# Substitutions in a minibinder against a bacterial MaoC-like domain-containing protein

Target, a MaoC-like domain-containing protein: MSEAHDFFEDFEICQSFETDARTITETDIVFHAMHSGDFMPHHVDAEFCKTQPFKKPFAHGNMTFSISTGLCIQKTGINPNGMSYGYNKIRYPNLVFAGDTIRVRVTVKTKEDHPKNPEYGLIIEAKETLNQRDEVVVYAEHVLYVKKKNP

Starting binder: NEELARELLREFVNIAIKYLSEGDFSDEEYRELKNYYLKLIEEKVDDEEVKEYAKWMVDHQFVNIFGKN

Predicted structure:
């Protein structure tokens, strides 16, 4: 756990880290389809996919995003002074297939005062999920509200 | 051919992410970027299957869940 990131003041713009990697499996995709109810043919119908330019079933963008959040938590642990406020942007620039290995590169993009609560600040992190070829498969801007040490 | 297509897609995505990070594309800027890379793929990629995939990717990358065409 990094104690340096416990309070708003400890975050530094442009500070960056990468998570451990995880390989995406067919089981992951099937589980997400069953859990979410999203059985679109692109994700689950191999015969349909053979007729398409992408040729194989690919992961739900939301599944890859969810796994990416888990990779970040495994790297940083729980910050008791911070809470996820939401996301400004989430995009899925490249497809993810079973067998692809992903990791997340996290960069502190901005720091802002909380608009209503002086005890807190907002941290915006740019989160890029990268595959084994360094292609971005998820781009997300995570907004955290984090307690100030010295409000 | 495959490597060339991947590089063209990487360039396209990197430019698009930079614009997204700094502010949204205008519809005109997006259309110009998309058309530029579609043209490059058509001109430079010889393998028809690879070309079809690359063009599909350019057409659909920014049709993410919230869609720009």
């Amino acid at each position: 756990m990094s104690e340096a990131h416990d309070f708003f003041e400890d975050f530094e713009i442009c500070q960056s880290f990468e998570t451990d990697a995880r390989t995406i499996t067919e089981t992951d995709i099937v589980f997400h389809a069953m859990h979410s109810g999203d059985f679109m043919p692109h994700h689950v119908d191999a015969e349909f996919c053979k007729t398409q330019p992408f040729k194989k079933p690919f992961a739900h963008g939301n599944m890859t995003f969810s796994i990416s959040t888990g990779l970040c938590i495994q790297k940083t642990g729980i910050n008791p002074n911070g809470m996820s406020y939401g996301y400004n942007k989430i995009r899925y620039p490249n497809l993810v297939f079973a067998g692809d290995t992903i990791r997340v590169r996290v960069t502190v993009k901005t720091k802002e005062d909380h608009p209503k609560n002086p005890e807190y600040g907002l941290i915006i992190e740019a989160k890029e999920t990268l595959n084994q070829r360094d292609e971005v498969v998820v781009y997300a801007e995570h907004v955290l509200y984090v307690k100030k040490k010295n409000p | 051919n495959e490597e060339l297509a991947r590089e063209l897609l990487r360039e396209f995505v990197n430019i698009a992410i930079k614009y997204l990070s700094e502010g949204d594309f205008s519809d005109e800027e997006y259309r110009e970027l998309k058309n530029y890379y579609l043209k490059l793929i058509e001109e430079k990629v010889d393998d028809e299957e690879v070309k079809e995939y690359a063009k599909w990717m350019v057409d659909h990358q920014f049709v993410n869940i919230f869609g720009k065409n």

All structures and binding effects here are computed predictions, not experimental measurements.

## p.Ser21Phe

The substitution p.Ser21Phe is predicted to weaken binding relative to the starting design, which remains the parent (the best design so far). Binder Ser21, in helix 1, hydrogen-bonds through its backbone to target Lys109. The variant cannot be placed reliably, perhaps because the ring crowds this close approach.

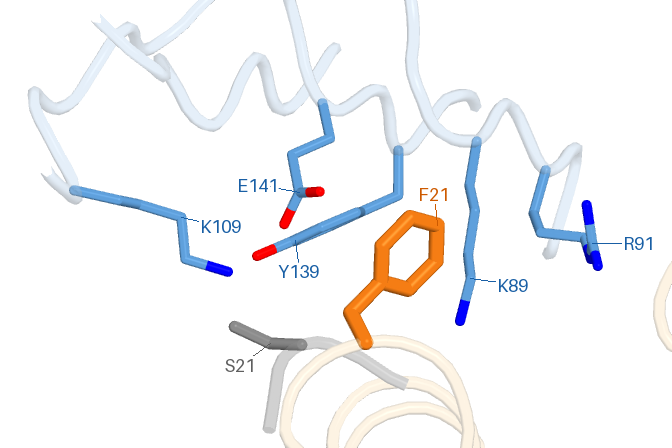
Substitution p.Ser21Phe, with the old side chain gray, the new one orange, and target residues including Lys89 and Lys109 blue. Throughout, dashed lines are the polar contacts of just the one model drawn; some don't hold up in repeat predictions, and the text doesn't count them.

## p.Leu20Met, p.Ser21Asp and p.Glu52Asp

This variant scores below the parent. Binder Leu20 normally rests against target Lys89, Arg91 and Tyr139, Ser21 bonds to Lys109, and Glu52 in helix 3 touches Pro53. The new arrangement is uncertain, and no single substitution can be blamed.

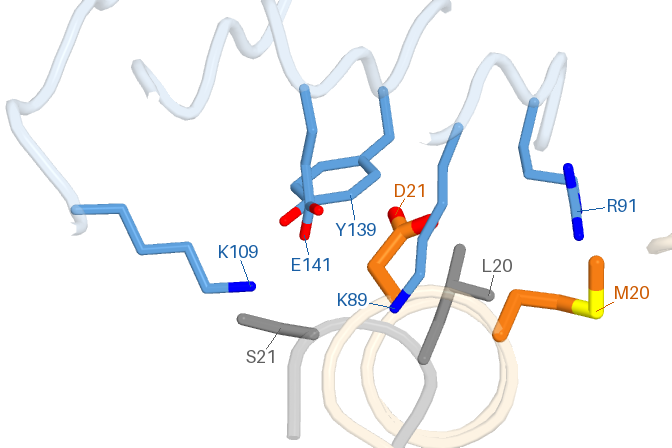
Substitutions p.Ser21Asp and p.Leu20Met overlaid on the parent's pose, with target Lys89, Lys109 and Tyr139.

## p.Val13Met, p.Glu52Ile and p.Met57Ile

With these substitutions, the design is predicted to bind more weakly. In the parent, Val13 meets target Pro93, Glu52 meets Pro53, and Met57 lies against Asn94 and Leu95. The replacements yield no dependable pose, suggesting that hydrophobicity alone does not satisfy these target loops.

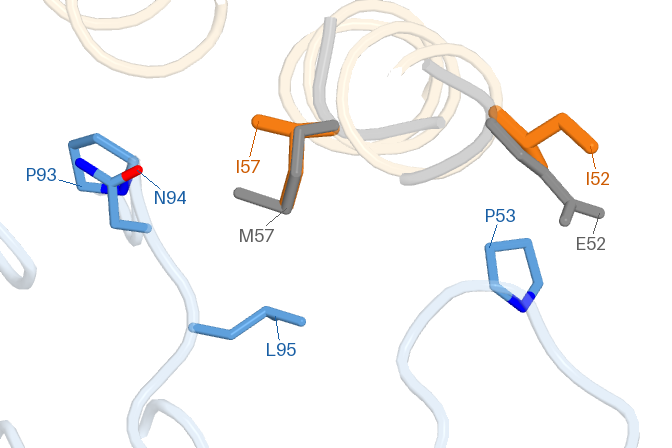
Substitutions p.Met57Ile and p.Glu52Ile with target Pro53, Asn94 and Leu95.

## p.Asp24Tyr, p.Glu49Lys and p.Glu52Pro

This combination scores far below the parent and has no reliable pose. Binder Asp24 makes no lasting contact, but Glu49 forms a salt bridge with target Lys55, which a lysine would probably repel. Proline, lacking a backbone amide hydrogen, may also disrupt helix 3.

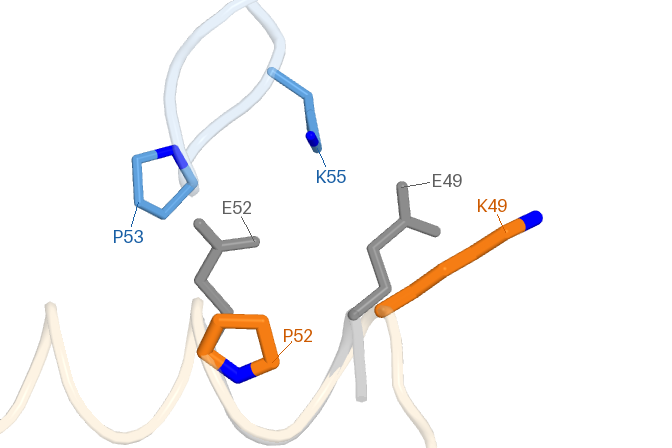
Substitutions p.Glu49Lys and p.Glu52Pro overlaid on the parent's pose, with target Pro53 and Lys55.

## p.Arg6Phe, p.Glu49Asp and p.Asn64Ser

By the model, this variant is much less likely to bind. Binder Arg6 lies against target Arg133, despite their like charges, and forms a salt bridge with Glu135 that phenylalanine cannot make. The shorter Asp49 may also reach target Lys55 poorly, while Asn64 had little contact to lose. Without a trustworthy pose, these explanations are tentative.

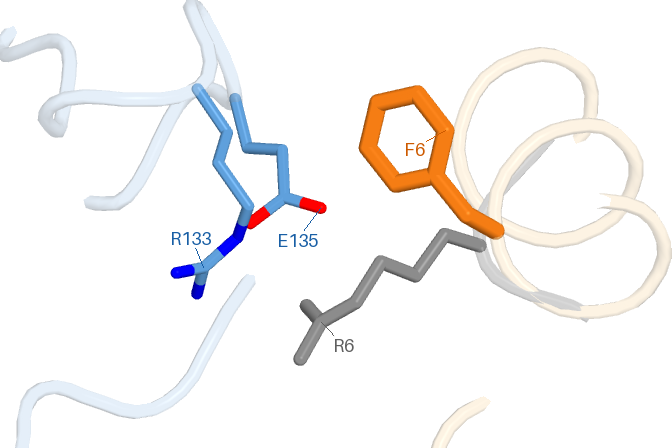
Substitution p.Arg6Phe overlaid on the parent's pose, with target Arg133 and Glu135.

## p.Ile17Leu

On its own, p.Ile17Leu is predicted to strengthen binding, and this variant becomes the parent. In helix 1, Leu17 keeps isoleucine's contacts with target Val136 and Tyr139 and adds Pro93. Branching farther from the backbone may suit this nonpolar patch. Elsewhere, binder Asn64 gains hydrogen bonds to target Arg91 and Tyr92, while Met57 loses its packing against Asn94.

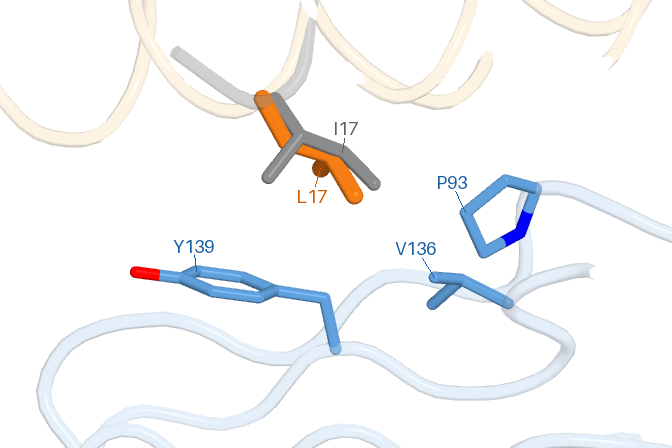
Substitution p.Ile17Leu with target Pro93, Val136 and Tyr139.

## p.Tyr53Phe, p.His60Ser and p.Gln61Met

These helix 3 substitutions are predicted to weaken binding greatly. In the parent, Tyr53 touches target Pro53, His60 only grazes the surface, and Gln61 hydrogen-bonds to Asn94. Methionine cannot replace that amide, a plausible cost, although the variant's placement is unresolved.

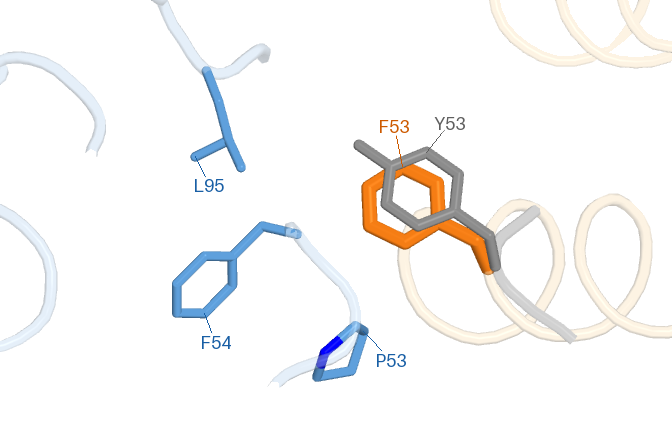
Substitution p.Tyr53Phe overlaid on the parent's pose, with target Pro53, Phe54 and Leu95.

## p.Arg10Lys, p.Asn14Asp and p.Leu17Trp

This variant is far inferior by the score. Binder Arg10 hydrogen-bonds to the backbone of target Arg133, Asn14 brushes Val136, and Leu17 fills the neighbouring nonpolar patch. Tryptophan may be too bulky there, but no dependable pose confirms it.

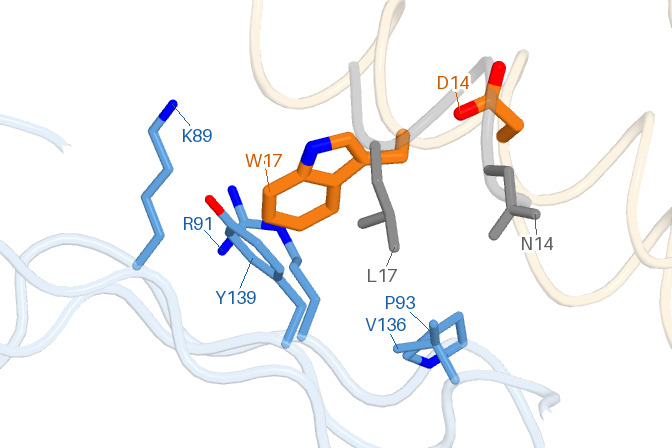
Substitutions p.Leu17Trp and p.Asn14Asp with target Pro93, Val136 and Tyr139.

## p.Leu20Val, p.Trp56Asn and p.Ile65Gln

Much weaker binding is predicted for this set. Binder Leu20 contacts target Lys89 and Tyr139, Trp56 covers Pro53 and Phe54, and Ile65 rests on Pro93. Smaller or more polar replacements probably erode hydrophobic packing across the interface, though their own contacts cannot be assigned.

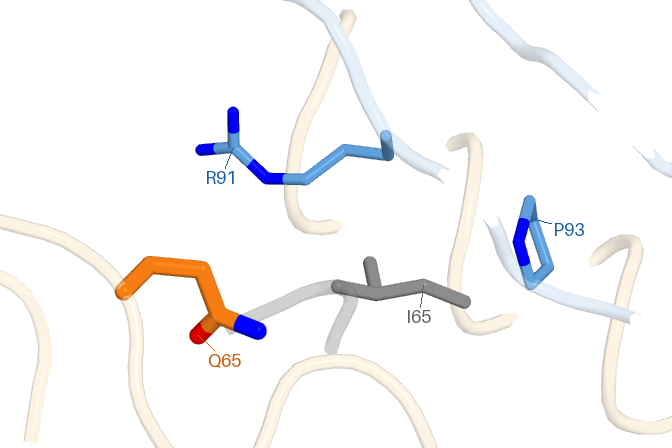
Substitution p.Ile65Gln overlaid on the parent's pose, with target Arg91 and Pro93.

## p.Asn14Glu, p.Leu17Ile and p.Met57Lys

Together these score far below the parent, with no settled pose. Binder position 17 reverts to the isoleucine that earlier missed target Pro93. Asn14 and Met57 only skim the target, near Val136 and Pro93 respectively, but charges beside that nonpolar surface may be costly.

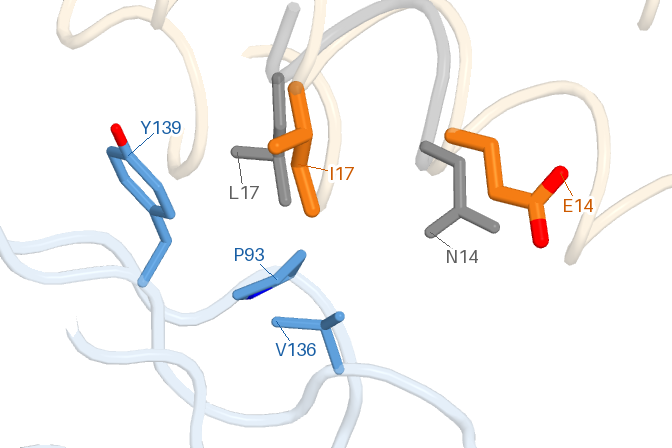
Substitutions p.Leu17Ile and p.Asn14Glu with target Pro93, Val136 and Tyr139.

## p.Ser21Lys, p.His60Met and p.Gln61Leu

The model finds this variant much less likely to bind and cannot place it securely. The parent's Ser21 bonds to target Lys109 through both backbone and side chain, and lysine could bring repulsion instead. Binder His60 has little contact, but replacing Gln61 again removes the amide that bonds to target Asn94.

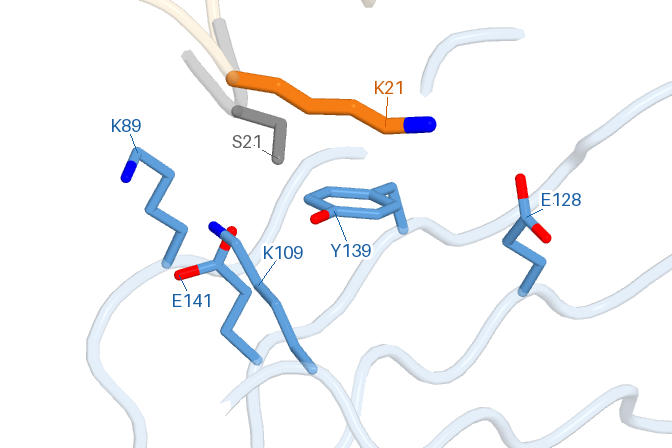
Substitution p.Ser21Lys with target Lys89, Lys109 and Glu141.

## p.Gly23Glu, p.His60Tyr and p.Asn64Gln

This variant is predicted to bind more tightly, and all three substitutions join Leu17 in the parent. Where the binder's loop residue Gly23 had no steady partner, Glu23 forms a salt bridge with target Lys89. Tyr60 packs against target Leu95, which histidine only brushed. Gln64 still touches target Tyr92 but lacks asparagine's hydrogen bonds. The gains presumably outweigh that loss, though their shares cannot be separated.

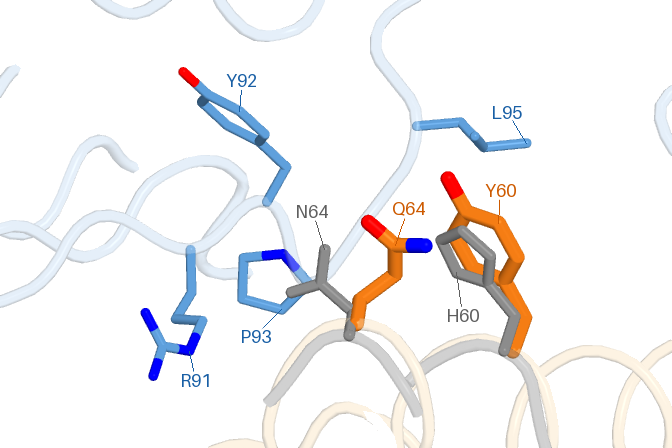
Substitutions p.Asn64Gln and p.His60Tyr with target Arg91, Tyr92 and Leu95.

## p.Leu20Ile, p.Tyr60His and p.Gln64Arg

By the score, this combination is far inferior. Binder Ile20 keeps target Lys89 but loses Tyr139, possibly because its branching shortens its reach. His60 still touches target Leu95, and Arg64 even adds a hydrogen bond to the Tyr92 backbone, so the contacts only partly explain the drop.

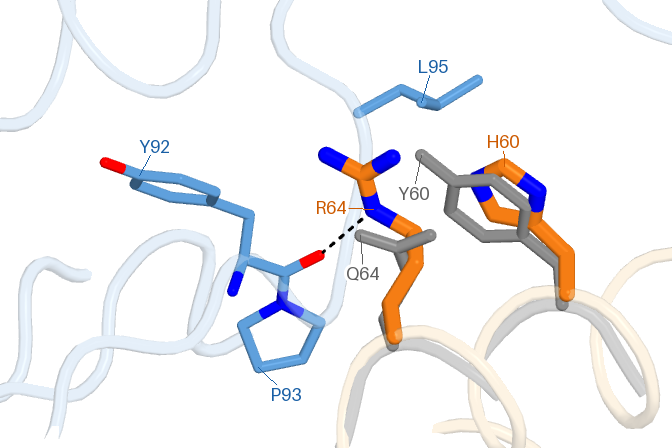
Substitutions p.Gln64Arg and p.Tyr60His with target Tyr92, Pro93 and Leu95.

## p.Arg10Lys, p.Leu17Val and p.Gln64Arg

These substitutions are predicted to weaken binding sharply. Binder Lys10 preserves arginine's contacts with target Arg133 and Glu135 and adds Asp134, while Arg64 stays against Tyr92. The smaller Val17 keeps target Tyr139 but loses Pro93 and Val136. Lost packing is a likely cause, though Arg64, shared with the previous variant, may contribute.

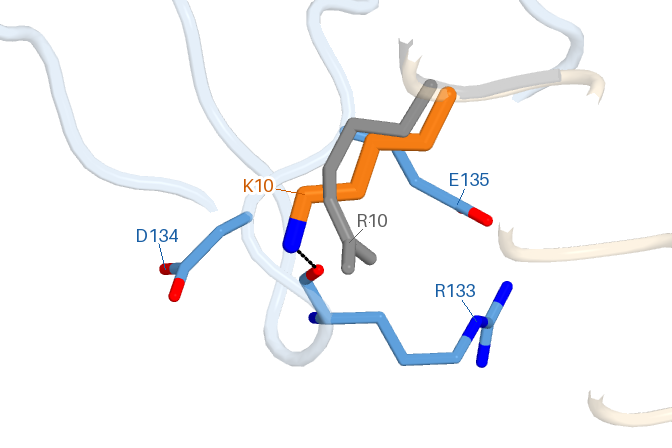
Substitution p.Arg10Lys with target Arg133, Asp134 and Glu135.

## p.Asn1Asp, p.Asp24Lys and p.Phe25Tyr

This variant scores above the parent and replaces it. None of these binder loop positions touches the target consistently, before or after. The only new feature is that binder Glu23 lies near the like-charged target Glu141, so the contacts do not explain the gain.

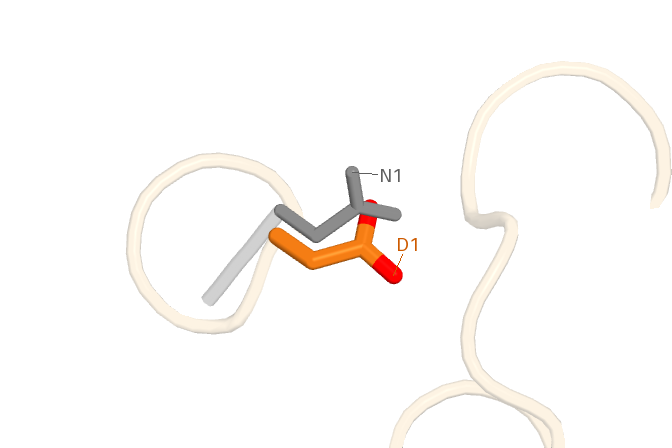
Substitution p.Asn1Asp, with no target residue near enough to draw.

## p.Arg6Met, p.Leu20Trp and p.Ile65Trp

The resulting design is predicted to bind far more weakly. Binder Met6 loses the salt bridge to target Glu135. Both tryptophans pack against target Arg91, but position 65 loses its backbone bond to it. Despite some gains elsewhere, binder Val13 and Leu17 leave target Pro93, and Ser21 loses its side-chain bond to Lys109. The large rings may shift the binder out of register.

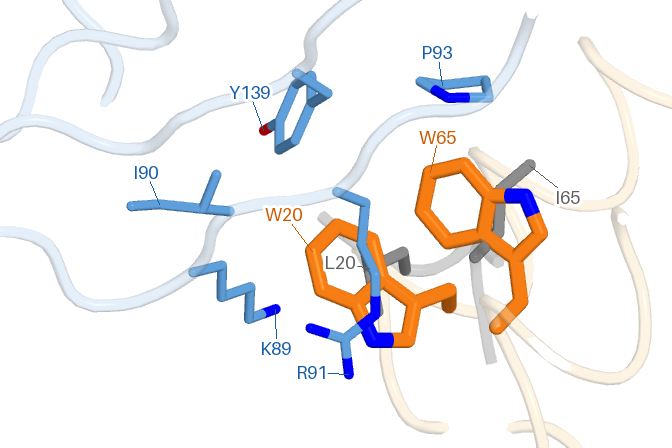
Substitutions p.Leu20Trp and p.Ile65Trp with target Lys89, Arg91, Pro93 and Tyr139.

## p.Val13His, p.Tyr60Gln and p.Gln64Tyr

This set scores far below the parent, whose Val13, Tyr60 and Gln64 contact target Pro93, Leu95 and Tyr92 respectively. Changing size and polarity all along that target loop may spoil the fit, but the new pose is too uncertain to tell.

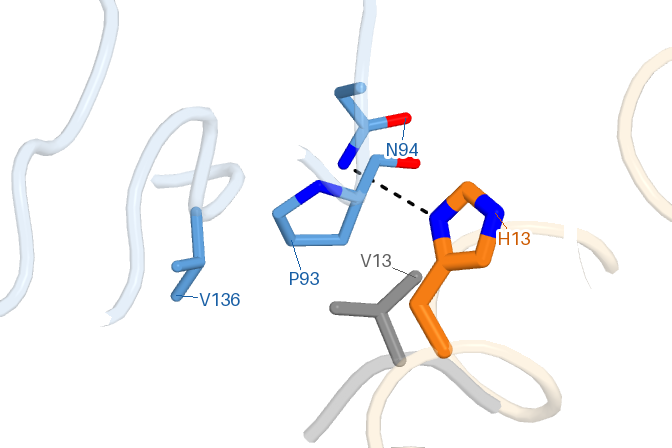
Substitution p.Val13His with target Pro93, Asn94 and Val136.

## p.Leu17Ile, p.Val50Asp and p.Asn69Gln

This variant scores about level with the parent, which is kept. Binder Ile17 holds target Val136 and Tyr139 but loses Pro93, while Met57 regains Asn94. Binder positions 50 and 69 make no lasting contact in either form. Leucine's earlier advantage may depend on context, or the accompanying substitutions may offset its loss.

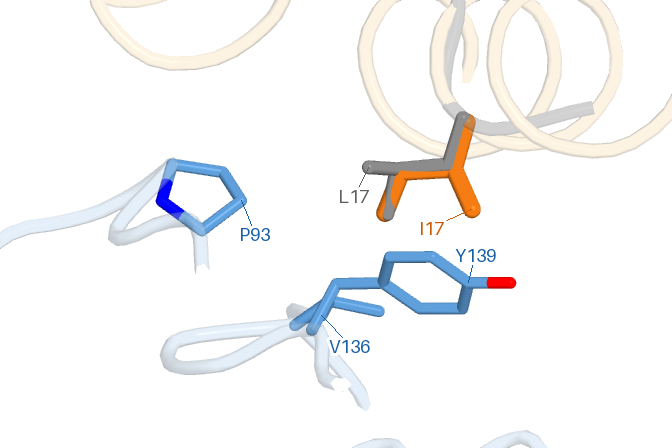
Substitution p.Leu17Ile with target Pro93, Val136 and Tyr139.

## The final design and what the predictions favor

Best design overall: DEELARELLREFVNIALKYLSEEKYSDEEYRELKNYYLKLIEEKVDDEEVKEYAKWMVDYQFVQIFGKN

It carries p.Asn1Asp, p.Ile17Leu, p.Gly23Glu, p.Asp24Lys, p.Phe25Tyr, p.His60Tyr and p.Asn64Gln. It scores far above the starting design, and its interface is predicted with confidence.

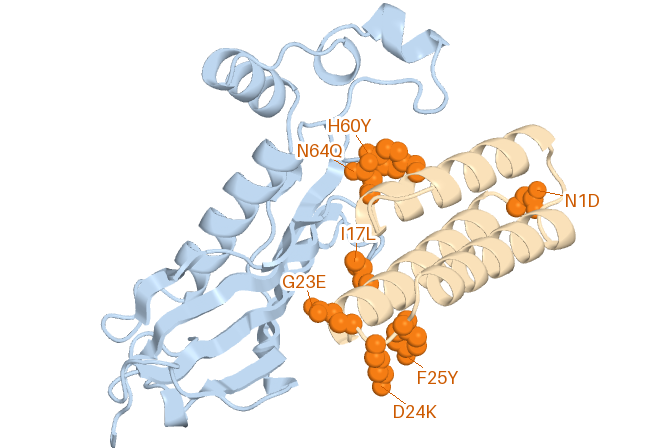
The final complex, with the target pale blue, the binder pale orange, and side chains that differ from the start as orange spheres.

The predictions favor moderately sized aliphatic side chains on helix 1, with binder Val13, Leu17 and Leu20 covering target Pro93, Val136 and Tyr139. Only Leu17 shows a benefit in isolation, and isoleucine is tolerated there in one later combination. On helix 3, they favor aromatic Tyr53, Trp56 and Tyr60 over target Pro53, Phe54 and Leu95, with Gln64 against Tyr92 and Ile65 against Pro93.

Around this packing, they favor matched polar partners: binder Arg6 with target Glu135, Glu23 with Lys89, a small Ser21 with Lys109, and Gln61 with Asn94. They disfavor bulky rings at binder positions 17, 20 and 21, smaller side chains at 17, 20 and 56, charge at 21, proline within helix 3, and loss of the polar pairs. Most of these cautions come from combined substitutions, so each is an inference.